# Fitting an Antibody to an Alanine-Rich Helical Face

## The target and its site

The target is a DUF1330 domain-containing protein from the bacterium *Novosphingobium*; the sequence used here may be one domain of it.

Target sequence: MTDTPKGYVVAEVDVHDAEGFAAYRAAVPAVIAQFGGRYVVRGGAITGVEGGAPTGRIVIVEFPSKAQAEAFVNSAEYAPVAAIRQRTSSSRLFVVEGVEG

The binder is an antibody Fv, a heavy and a light variable domain, with residues numbered sequentially along each chain.

Starting design: VH: EVQLLESGGGLVQPGGSLRLSCAASGFTFSEFKFSWVRQAPGKGLEWVSTILPDGSLKYDAESVKGRFTISRDNSKNTLYLQMNSLRAEDTAVYYCAKQGVGSDDDDEDDKEHPWGQGTLVTVSS VL: QSALTQPRSVSGSPGQSVTISCTGTRSIVGILNLASWYQQHPGKAPKVIIYDATKRASGVPDRFSGSKSGNTASLTISGLQAEDEADYYCSAYKFLKMLFGGGTKVTVL

Backbone model:
Amino acid sequence: MTDTPKGYVVAEVDVHDAEGFAAYRAAVPAVIAQFGGRYVVRGGAITGVEGGAPTGRIVIVEFPSKAQAEAFVNSAEYAPVAAIRQRTSSSRLFVVEGVEG
Amino acid sequence: EVQLLESGGGLVQPGGSLRLSCAASGFTFSEFKFSWVRQAPGKGLEWVSTILPDGSLKYDAESVKGRFTISRDNSKNTLYLQMNSLRAEDTAVYYCAKQGVGSDDDDEDDKEHPWGQGTLVTVSS
Amino acid sequence: QSALTQPRSVSGSPGQSVTISCTGTRSIVGILNLASWYQQHPGKAPKVIIYDATKRASGVPDRFSGSKSGNTASLTISGLQAEDEADYYCSAYKFLKMLFGGGTKVTVL
């Protein structure tokens, strides 16, 4: 028996305005939680193994489904918070579906 | 020692104004969002307003929207609440509260969520 | 009306355990993942005792524990002591808005 596969927001974030990025860090957890998200990686230490390690911090947020992760990234609540990230960092951000449980 | 200290409360007539201040020490003020929370005599806690670390976004409770303005001065480690058009139902002890940013688990400053001791605002005719 | 529902009071004898529930009034996935619990003694400011649903604040005894299941957060006080008699509030965030429960009076018999 399997539940709906989880959805993951994966981000590589190269911060260039640390003071401004603090506002993003302060605002985004509540929006994530509102959409049922849970941090599984939040800027943890990175060990490069092959192909070059990311230069920025890595963030991975788990949601109850890919649809819920998409709802988060497209939400009216996230939009002004996303703008803070966009002006304070260079980032890649995408949603990926996990395996069935 | 992490501390928050509110000031500026007092007795004011309906329609009047007050400005509350909250002085912070013992942590990097500019990293955190702050809220004002009030408590009317004998009542529970009621959120008033929240402001992000750089002031870029702020959000007010519907009951105070348009009348109260939260602000901060990061160079002075101080949070403010400008209260205009005061009403009897605004009578309360006003607390400032440091909110966590949800950073990595080992950030010691994020583990402390102090509230000040409060400042009393009484709106009475 | 509070968006978070708590019982008005709970009581227990010294050494017993009490549990306070905090339930959201709307079906919102994850709202309580960032729940906080505050203790307030009469005439004093609230003090955070649990944050992020399960983490104890600095200096809080381990007899205080937080948990979350579905749309309900719970605070458990084990080994109840006289100084635990206070009002307890839960809170959660919806964007920048803080939501508070109505508070629960804990009485130590």
């Amino acid at each position: 028996m399997t539940d709906t596969p989880k959805g993951y927001v994966v981000a590589e974030v190269d911060v260039h305005d640390a003071e401004g990025f603090a506002a993003y860090r302060a605002a985004v957890p509540a929006v994530i939680a509102q959409f049922g998200g849970r941090y599984v990686v939040r800027g943890g230490a990175i060990t490069g193994v092959e192909g070059g390690a990311p230069t920025g911090r890595i963030v991975i947020v788990e949601f109850p489904s890919k649809a819920q992760a998409e709802a988060f990234v497209n939400s009216a609540e996230y939009a002004p918070v996303a703008a803070i990230r966009q002006r304070t960092s260079s980032s890649r951000l995408f949603v990926v579906e996990g395996v069935e449980g | 020692e992490v501390q928050l200290l509110e000031s500026g409360g007092g007795l004011v007539q309906p329609g009047g104004s007050l400005r509350l201040s909250c002085a912070a020490s013992g942590f990097t003020f500019s990293e955190f969002k702050f809220s004002w929370v009030r408590q009317a005599p004998g009542k529970g806690l009621e959120w008033v307003s929240t402001i992000l670390p750089d002031g870029s976004l702020k959000y007010d409770a519907e009951s105070v929207k348009g009348r109260f303005t939260i602000s901060r001065d990061n160079s002075k480690n101080t949070l403010y609440l400008q209260m205009n058009s005061l009403r009897a139902e605004d009578t309360a002890v006003y607390y400032c509260a440091k909110q966590g940013v949800g950073s990595d688990d080992d950030d010691e400053d994020d583990k402390e969520h102090p509230w000040g001791q409060g400042t009393l605002v009484t709106v009475s005719s | 009306q509070s968006a978070l529902t708590q019982p008005r009071s709970v009581s227990g004898s010294p050494g017993q355990s009490v549990t306070i529930s905090c339930t959201g009034t709307r079906s919102i996935v994850g709202i309580l993942n960032l729940a906080s619990w505050y203790q307030q003694h009469p005439g004093k400011a609230p003090k955070v005792i649990i944050y992020d649903a399960t983490k104890r604040a600095s200096g809080v005894p381990d007899r205080f524990s937080g948990s979350k299941s579905g749309n309900t957060a719970s605070l458990t006080i084990s080994g109840l002591q006289a100084e635990d008699e206070a009002d307890y509030y839960c809170s959660a965030y919806k964007f920048l808005k803080m939501l508070f429960g109505g508070g629960t009076k804990v009485t130590v018999l």

The site is mostly helical and rich in small, nonpolar residues: Ala22, Ala23, Ala26, Ala27, Pro29, Ala30, Val31 and Ala33. Polar and charged groups surround them, notably Gln34, Arg25, Arg42 and Arg87. In the starting design, the heavy chain covers the Ala22 to Ala27 stretch and reaches Arg42, while the light chain covers Pro29 to Gly36 and Val81. Structures and binding effects alike are computed from models, and no experiment has tested them.

## Heavy CDR-H2 and its light-chain neighbors

The first mutant is heavy P53F + light K94H. Heavy Pro53, in CDR-H2, packs against target Ala22, Ala23 and Ala26; light Lys94, in CDR-L3, only grazes Gln34. By the model, the mutant is much less likely to bind, so the working design stays as it is. No reliable pose emerges for either new side chain. Phenylalanine is far bulkier than proline, and may crowd the closely spaced alanines.

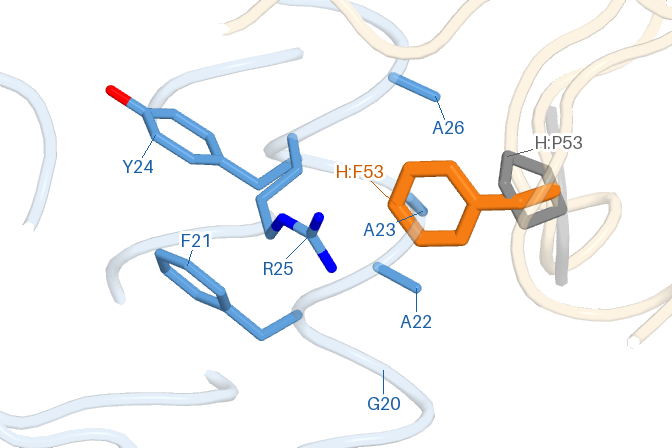
Heavy P53F laid onto the earlier pose, with the old side chain gray, the new one orange, and target residues including Ala22, Ala23 and Ala26 blue. Throughout, dashed lines are the polar contacts of just the one model drawn; the description keeps to bonds found in a majority of the models.

Next comes heavy D54V + light I28Y + light G30N. Heavy Asp54 lies near target Gly20, Ala23 and Arg87 with only slight contact. In CDR-L1, light Ile28 packs on Gln34, and light Gly30 skims Ala33 and Gly36. Predicted affinity decreases sharply, and the mutant is dropped. The model gives no trustworthy contacts to compare, but valine does remove a negative charge near Arg87, which may contribute.

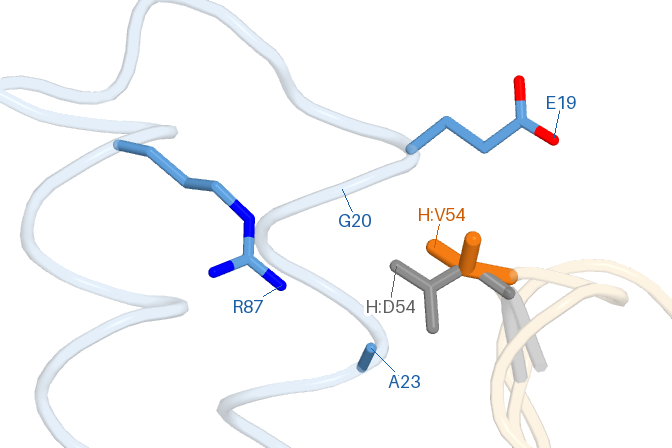
Heavy D54V, with target residues Gly20, Ala23 and Arg87 among those drawn.

## Heavy Lys33 and the light-chain hydrophobic contacts

Heavy K33F + heavy S103W is the next mutant. Heavy Lys33, in CDR-H1, packs on target Ala26, and its side chain hydrogen-bonds to that residue's backbone. Heavy Ser103, in CDR-H3, makes slight contact with Arg42. Together the substitutions are predicted to be very harmful, and the working design is kept. The new pose is uncertain, but phenylalanine cannot replace lysine's hydrogen bond, a likely part of the loss.

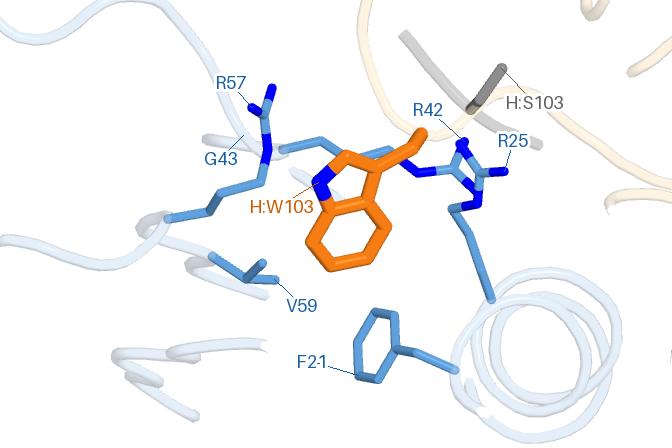
Heavy S103W, with target residues Arg25, Arg42 and Arg57 among those drawn.

The light chain takes both changes in V29F + F95K. Light Val29 packs on target Phe35 and Gly36 and shares a backbone-to-backbone hydrogen bond with Gly36; light Phe95 packs on Val31 and Val81. This mutant is predicted to bind far more weakly, and it is not carried forward. Its pose is unresolved. Lysine would place a positive charge beside two valines, a poor exchange for an aromatic ring.

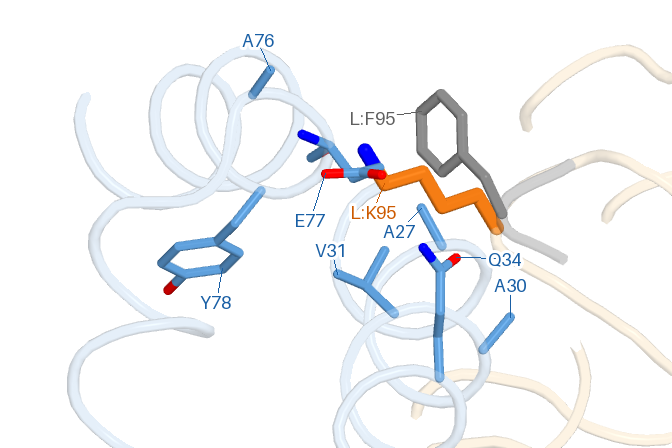
Light F95K laid onto the earlier pose, with target residues Val31, Gln34 and Glu77 among those drawn.

## The edges of the interface

The next mutant combines heavy D104N + light I31F + light K94R. All three original residues sit at the margins: heavy Asp104 near target Arg42 and Arg57, light Ile31 near Ala33, and light Lys94 near Gln34. Predicted binding is weaker, though the drop is smaller than in the earlier mutants, and the working design stands. Without a dependable pose, the cause is open; asparagine's loss of negative charge near two arginines is one candidate.

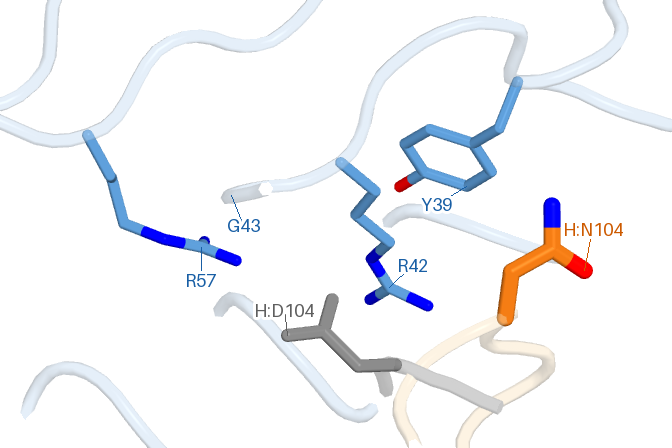
Heavy D104N laid onto the earlier pose, with target residues Arg42 and Arg57 among those drawn.

Heavy L57W + light G30L follows. Heavy Leu57, at the edge of CDR-H2, lightly touches target Pro80 and Ile84, while light Gly30 lies close to Ala33 and Gly36. The pair is predicted to be strongly harmful, leaving the working design unchanged. Neither new residue is placed with confidence. Both are much larger than what they replace, so crowding is a plausible explanation.

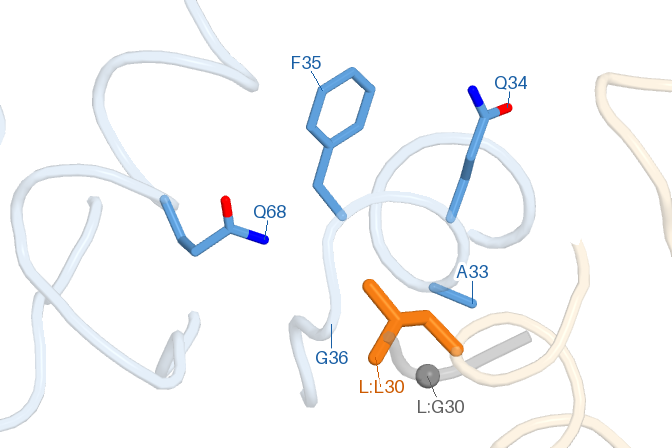
Light G30L, with target residues Ala33, Gln34 and Gly36 among those drawn.

In heavy D105E + light I31S, heavy Asp105 starts with no lasting contact to the target, and light Ile31 still only brushes Ala33. By the model, this mutant is more likely to bind, and it becomes the working design. Heavy Glu105 now forms a salt bridge with target Arg57, perhaps because its longer side chain reaches farther. Light Ser31 lightly touches Ala33 and Gln34. The two effects cannot be separated.

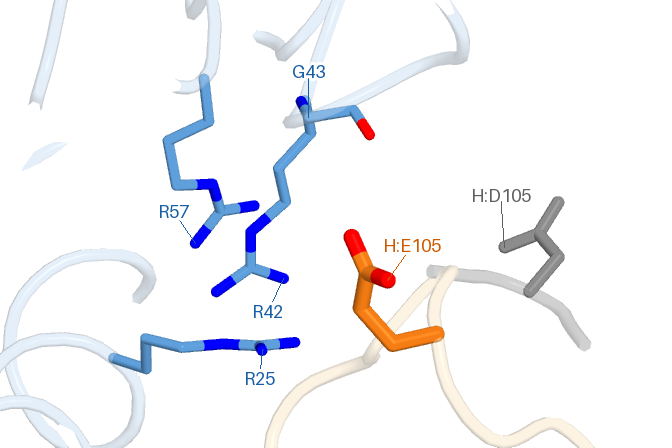
Heavy D105E with the old binder laid onto the new pose, and target residues Arg42 and Arg57 among those drawn.

## The CDR-H3 loop and the target's arginines

The next mutant is heavy S103L + light F95R. In the working design, heavy Ser103 hydrogen-bonds to target Arg25, and light Phe95 packs on Val31 and Val81. Predicted affinity decreases, and both substitutions are discarded. Heavy Leu103 merely grazes Arg42, and light Arg95 grazes Gln34. Light Leu96 gains packing on Val31, but heavy Asp54 loses its packing on Ala23. Leucine cannot make serine's side-chain hydrogen bond, and arginine brings charge to a nonpolar spot.

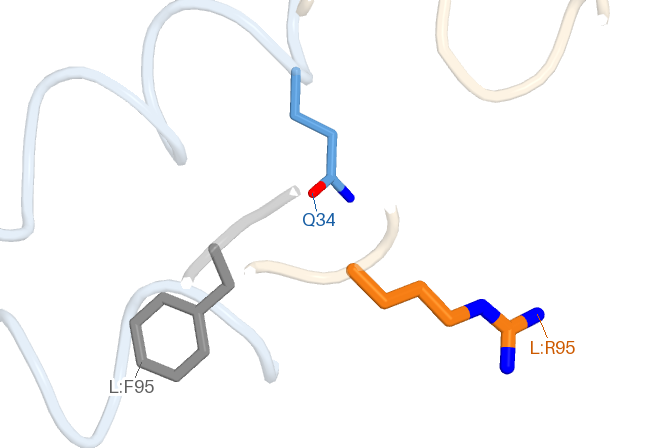
Light F95R with the old binder laid onto the new pose, and target residue Gln34 drawn.

Heavy E31R + heavy V101I comes next. Heavy Glu31 has a marginal contact with target Ala22; heavy Val101 loosely touches Ala26, Pro29 and Arg42. The mutant is predicted to bind more tightly and replaces the working design. Heavy Ile101 packs on Arg25 and Ala26, and its backbone hydrogen-bonds to Arg42; the slightly larger side chain may fill space better. Heavy Arg31, however, sits near the like-charged Arg25. Elsewhere, heavy Leu57 packs on Ile84, and light Ser27 and Ser31 hydrogen-bond to Gln34, Ser27 through its backbone.

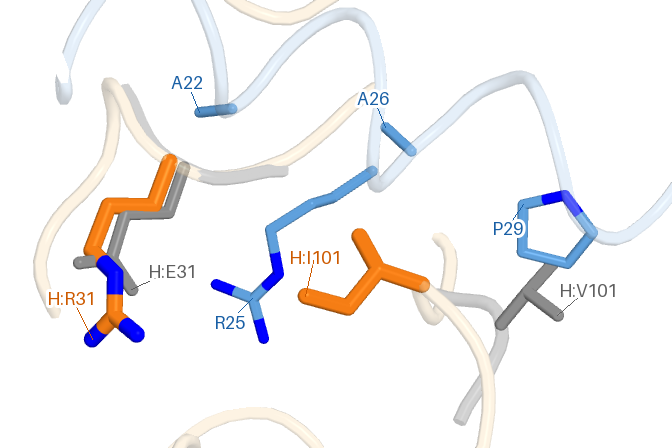
Heavy V101I and E31R, with target residues Ala22, Arg25, Ala26 and Pro29 drawn.

## Light-chain residues around Gln34 and Val31

Now heavy D107N is paired with light F95L. Heavy Asp107 has no stable target contact. Light Phe95 packs on target Gln34, Phe35 and Glu77, with a backbone hydrogen bond to Gln34. Predicted binding is weaker, so the working design remains. Light Leu95 only skims Gln34 and Glu77, probably because it lacks the size of an aromatic ring. A new salt bridge from heavy Asp110 to Arg25 accompanies the loss of the heavy Leu57, light Ser27 and light Ser31 contacts just gained.

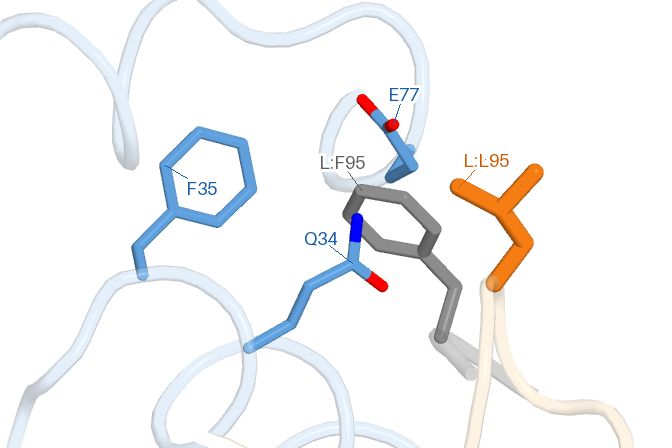
Light F95L, with target residues Gln34, Phe35 and Glu77 drawn.

Light L34Y + light L96F changes two neighbors. Light Leu34 packs on target Pro29, Ala30 and Ala33; light Leu96 packs on Ala27 and Val31. The model rates this mutant less likely to bind, and it goes no further. Light Tyr34 keeps only Ala33, while light Phe96 trades Ala27 for Val81. Heavy Ile101 also loses its backbone hydrogen bond to Arg42. Tyrosine's bulk and polarity may suit this small, nonpolar patch poorly.

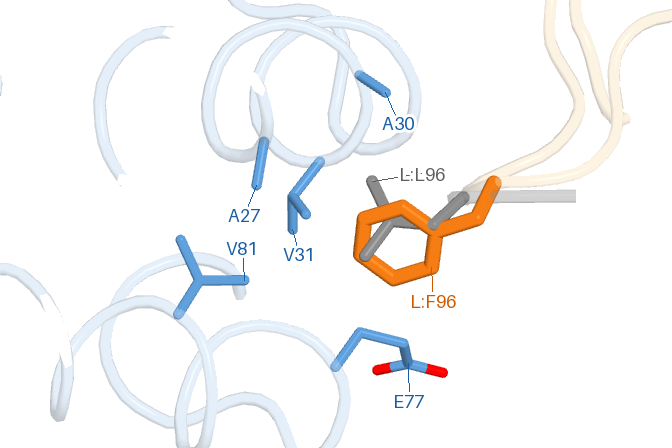
Light L96F, with target residues Ala27, Val31 and Val81 among those drawn.

## CDR-H3 meets Pro29

The next mutant is heavy F32Y + heavy G102P + light Y93L. Heavy Phe32 has no steady target contact, heavy Gly102 grazes target Arg42, and light Tyr93 packs on Ala30. Predicted affinity increases, making this the working design. Heavy Pro102 packs on Pro29, a nonpolar match, and its backbone hydrogen-bonds to Arg42. Light Leu93 keeps the Ala30 contact, and heavy Tyr32 just reaches Arg25. Salt bridges also appear from heavy Asp54 to Arg87 and heavy Asp110 to Arg25. No single substitution can claim the gain.

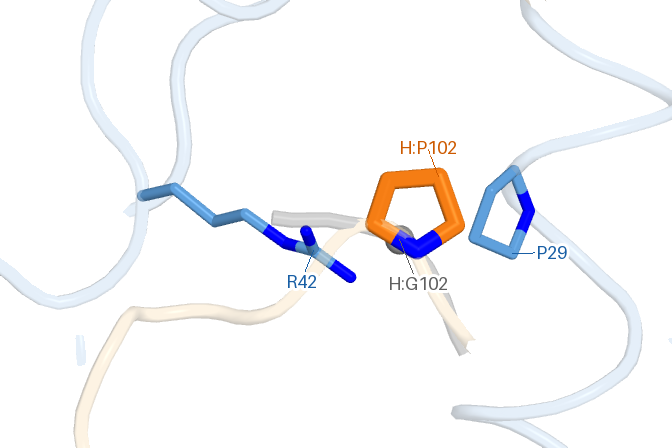
Heavy G102P, with target residues Pro29 and Arg42 drawn.

Heavy K33V + light L34K returns to two central positions. Heavy Lys33 has its packing and side-chain hydrogen bond at target Ala26; light Leu34 packs on Pro29 and Ala33. The mutant is predicted to bind far more weakly and is set aside. Heavy Val33 still packs on Ala26 but loses the hydrogen bond, and light Lys34 barely meets Ala33. Placing lysine's charge among nonpolar residues is a likely cost.

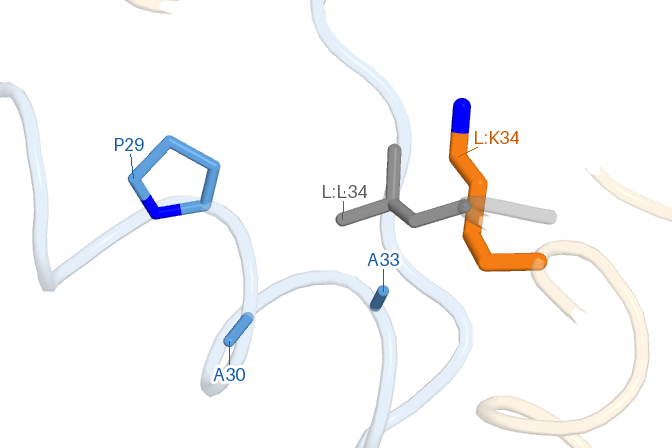
Light L34K, with target residues Pro29, Ala30 and Ala33 drawn.

## CDR-H2 from Arg87 to the alanines

Heavy D54E + heavy D104E lengthens two acidic side chains. Heavy Asp54 has a salt bridge with target Arg87, and heavy Asp104 packs on Arg42. The combination is predicted to be harmful, and the working design holds. Heavy Glu54 packs on Gly20 and Ala23 instead, losing the salt bridge, while heavy Glu104 gains one with Arg57. The longer side chain at 54 may simply fit less well.

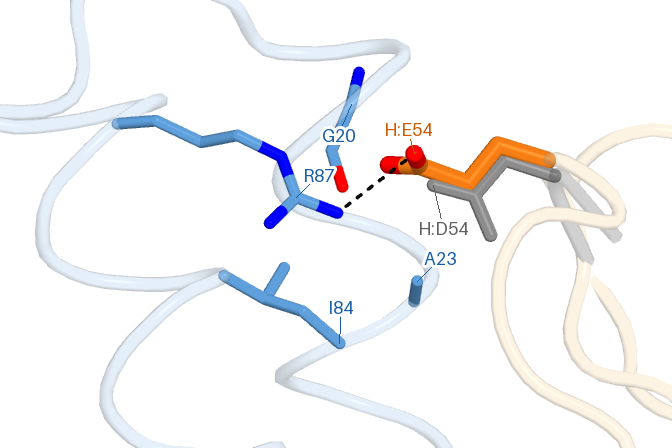
Heavy D54E, with target residues Gly20, Ala23 and Arg87 among those drawn.

In heavy L52W + heavy P53L + light K94Q, heavy Leu52 packs on target Ala23 and Ala27, heavy Pro53 on Ala22, Ala23 and Ala26, and light Lys94 on Gln34. Predicted binding is much weaker, and the working design is retained. The model cannot settle the new side chains. Added bulk against the alanines is a reasonable suspect, but the contacts cannot confirm it.

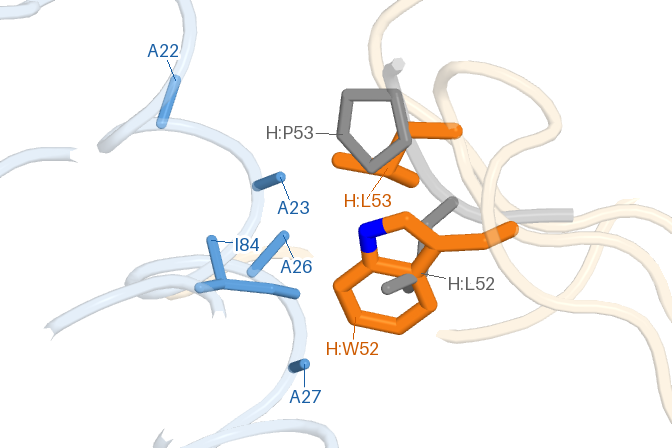
Heavy L52W and P53L, with target residues Ala22, Ala23, Ala26 and Ala27 among those drawn.

## What this target wants from a binder

The best design is the working design carrying heavy E31R, F32Y, V101I, G102P and D105E with light I31S and Y93L. Its predicted binding is much stronger than the starting design's, and its modeled interface is confident.

Final design: VH: EVQLLESGGGLVQPGGSLRLSCAASGFTFSRYKFSWVRQAPGKGLEWVSTILPDGSLKYDAESVKGRFTISRDNSKNTLYLQMNSLRAEDTAVYYCAKQGIPSDEDDEDDKEHPWGQGTLVTVSS VL: QSALTQPRSVSGSPGQSVTISCTGTRSIVGSLNLASWYQQHPGKAPKVIIYDATKRASGVPDRFSGSKSGNTASLTISGLQAEDEADYYCSALKFLKMLFGGGTKVTVL

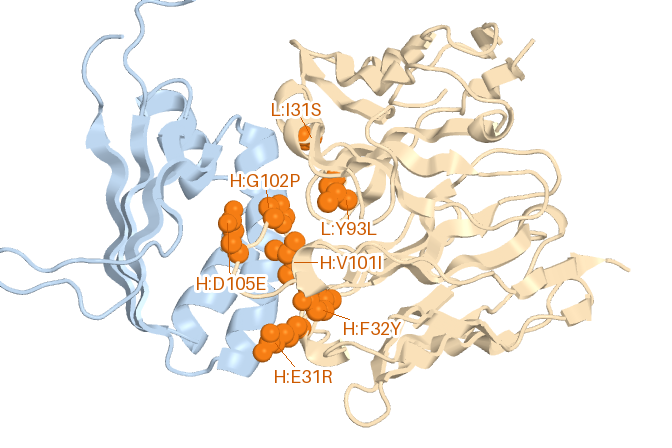
The whole final complex, with the target pale blue, the binder pale orange, and side chains that differ from the start shown as orange spheres.

The predictions favor compact, nonpolar side chains over the alanine-rich helix: heavy Leu52 and Pro53 at Ala22 to Ala27, heavy Ile101 at Ala26, and heavy Pro102 and light Leu34 at Pro29. They also favor keeping heavy Lys33, whose side chain both packs and hydrogen-bonds at Ala26. Light position 95 seems to want an aromatic ring: lysine, arginine and leucine all accompany weaker predictions.

Around this core, acids suit the arginines, with heavy Asp54 facing Arg87 and heavy Asp110 facing Arg25. Length matters too, since glutamate at 54 loses its salt bridge. Light Lys94 is best left alone, as histidine, arginine and glutamine all appear in weaker mutants.

The things to avoid are extra bulk against the alanines and charge among the nonpolar contacts. Because every mutant combines substitutions, these remain patterns rather than proven single-residue effects.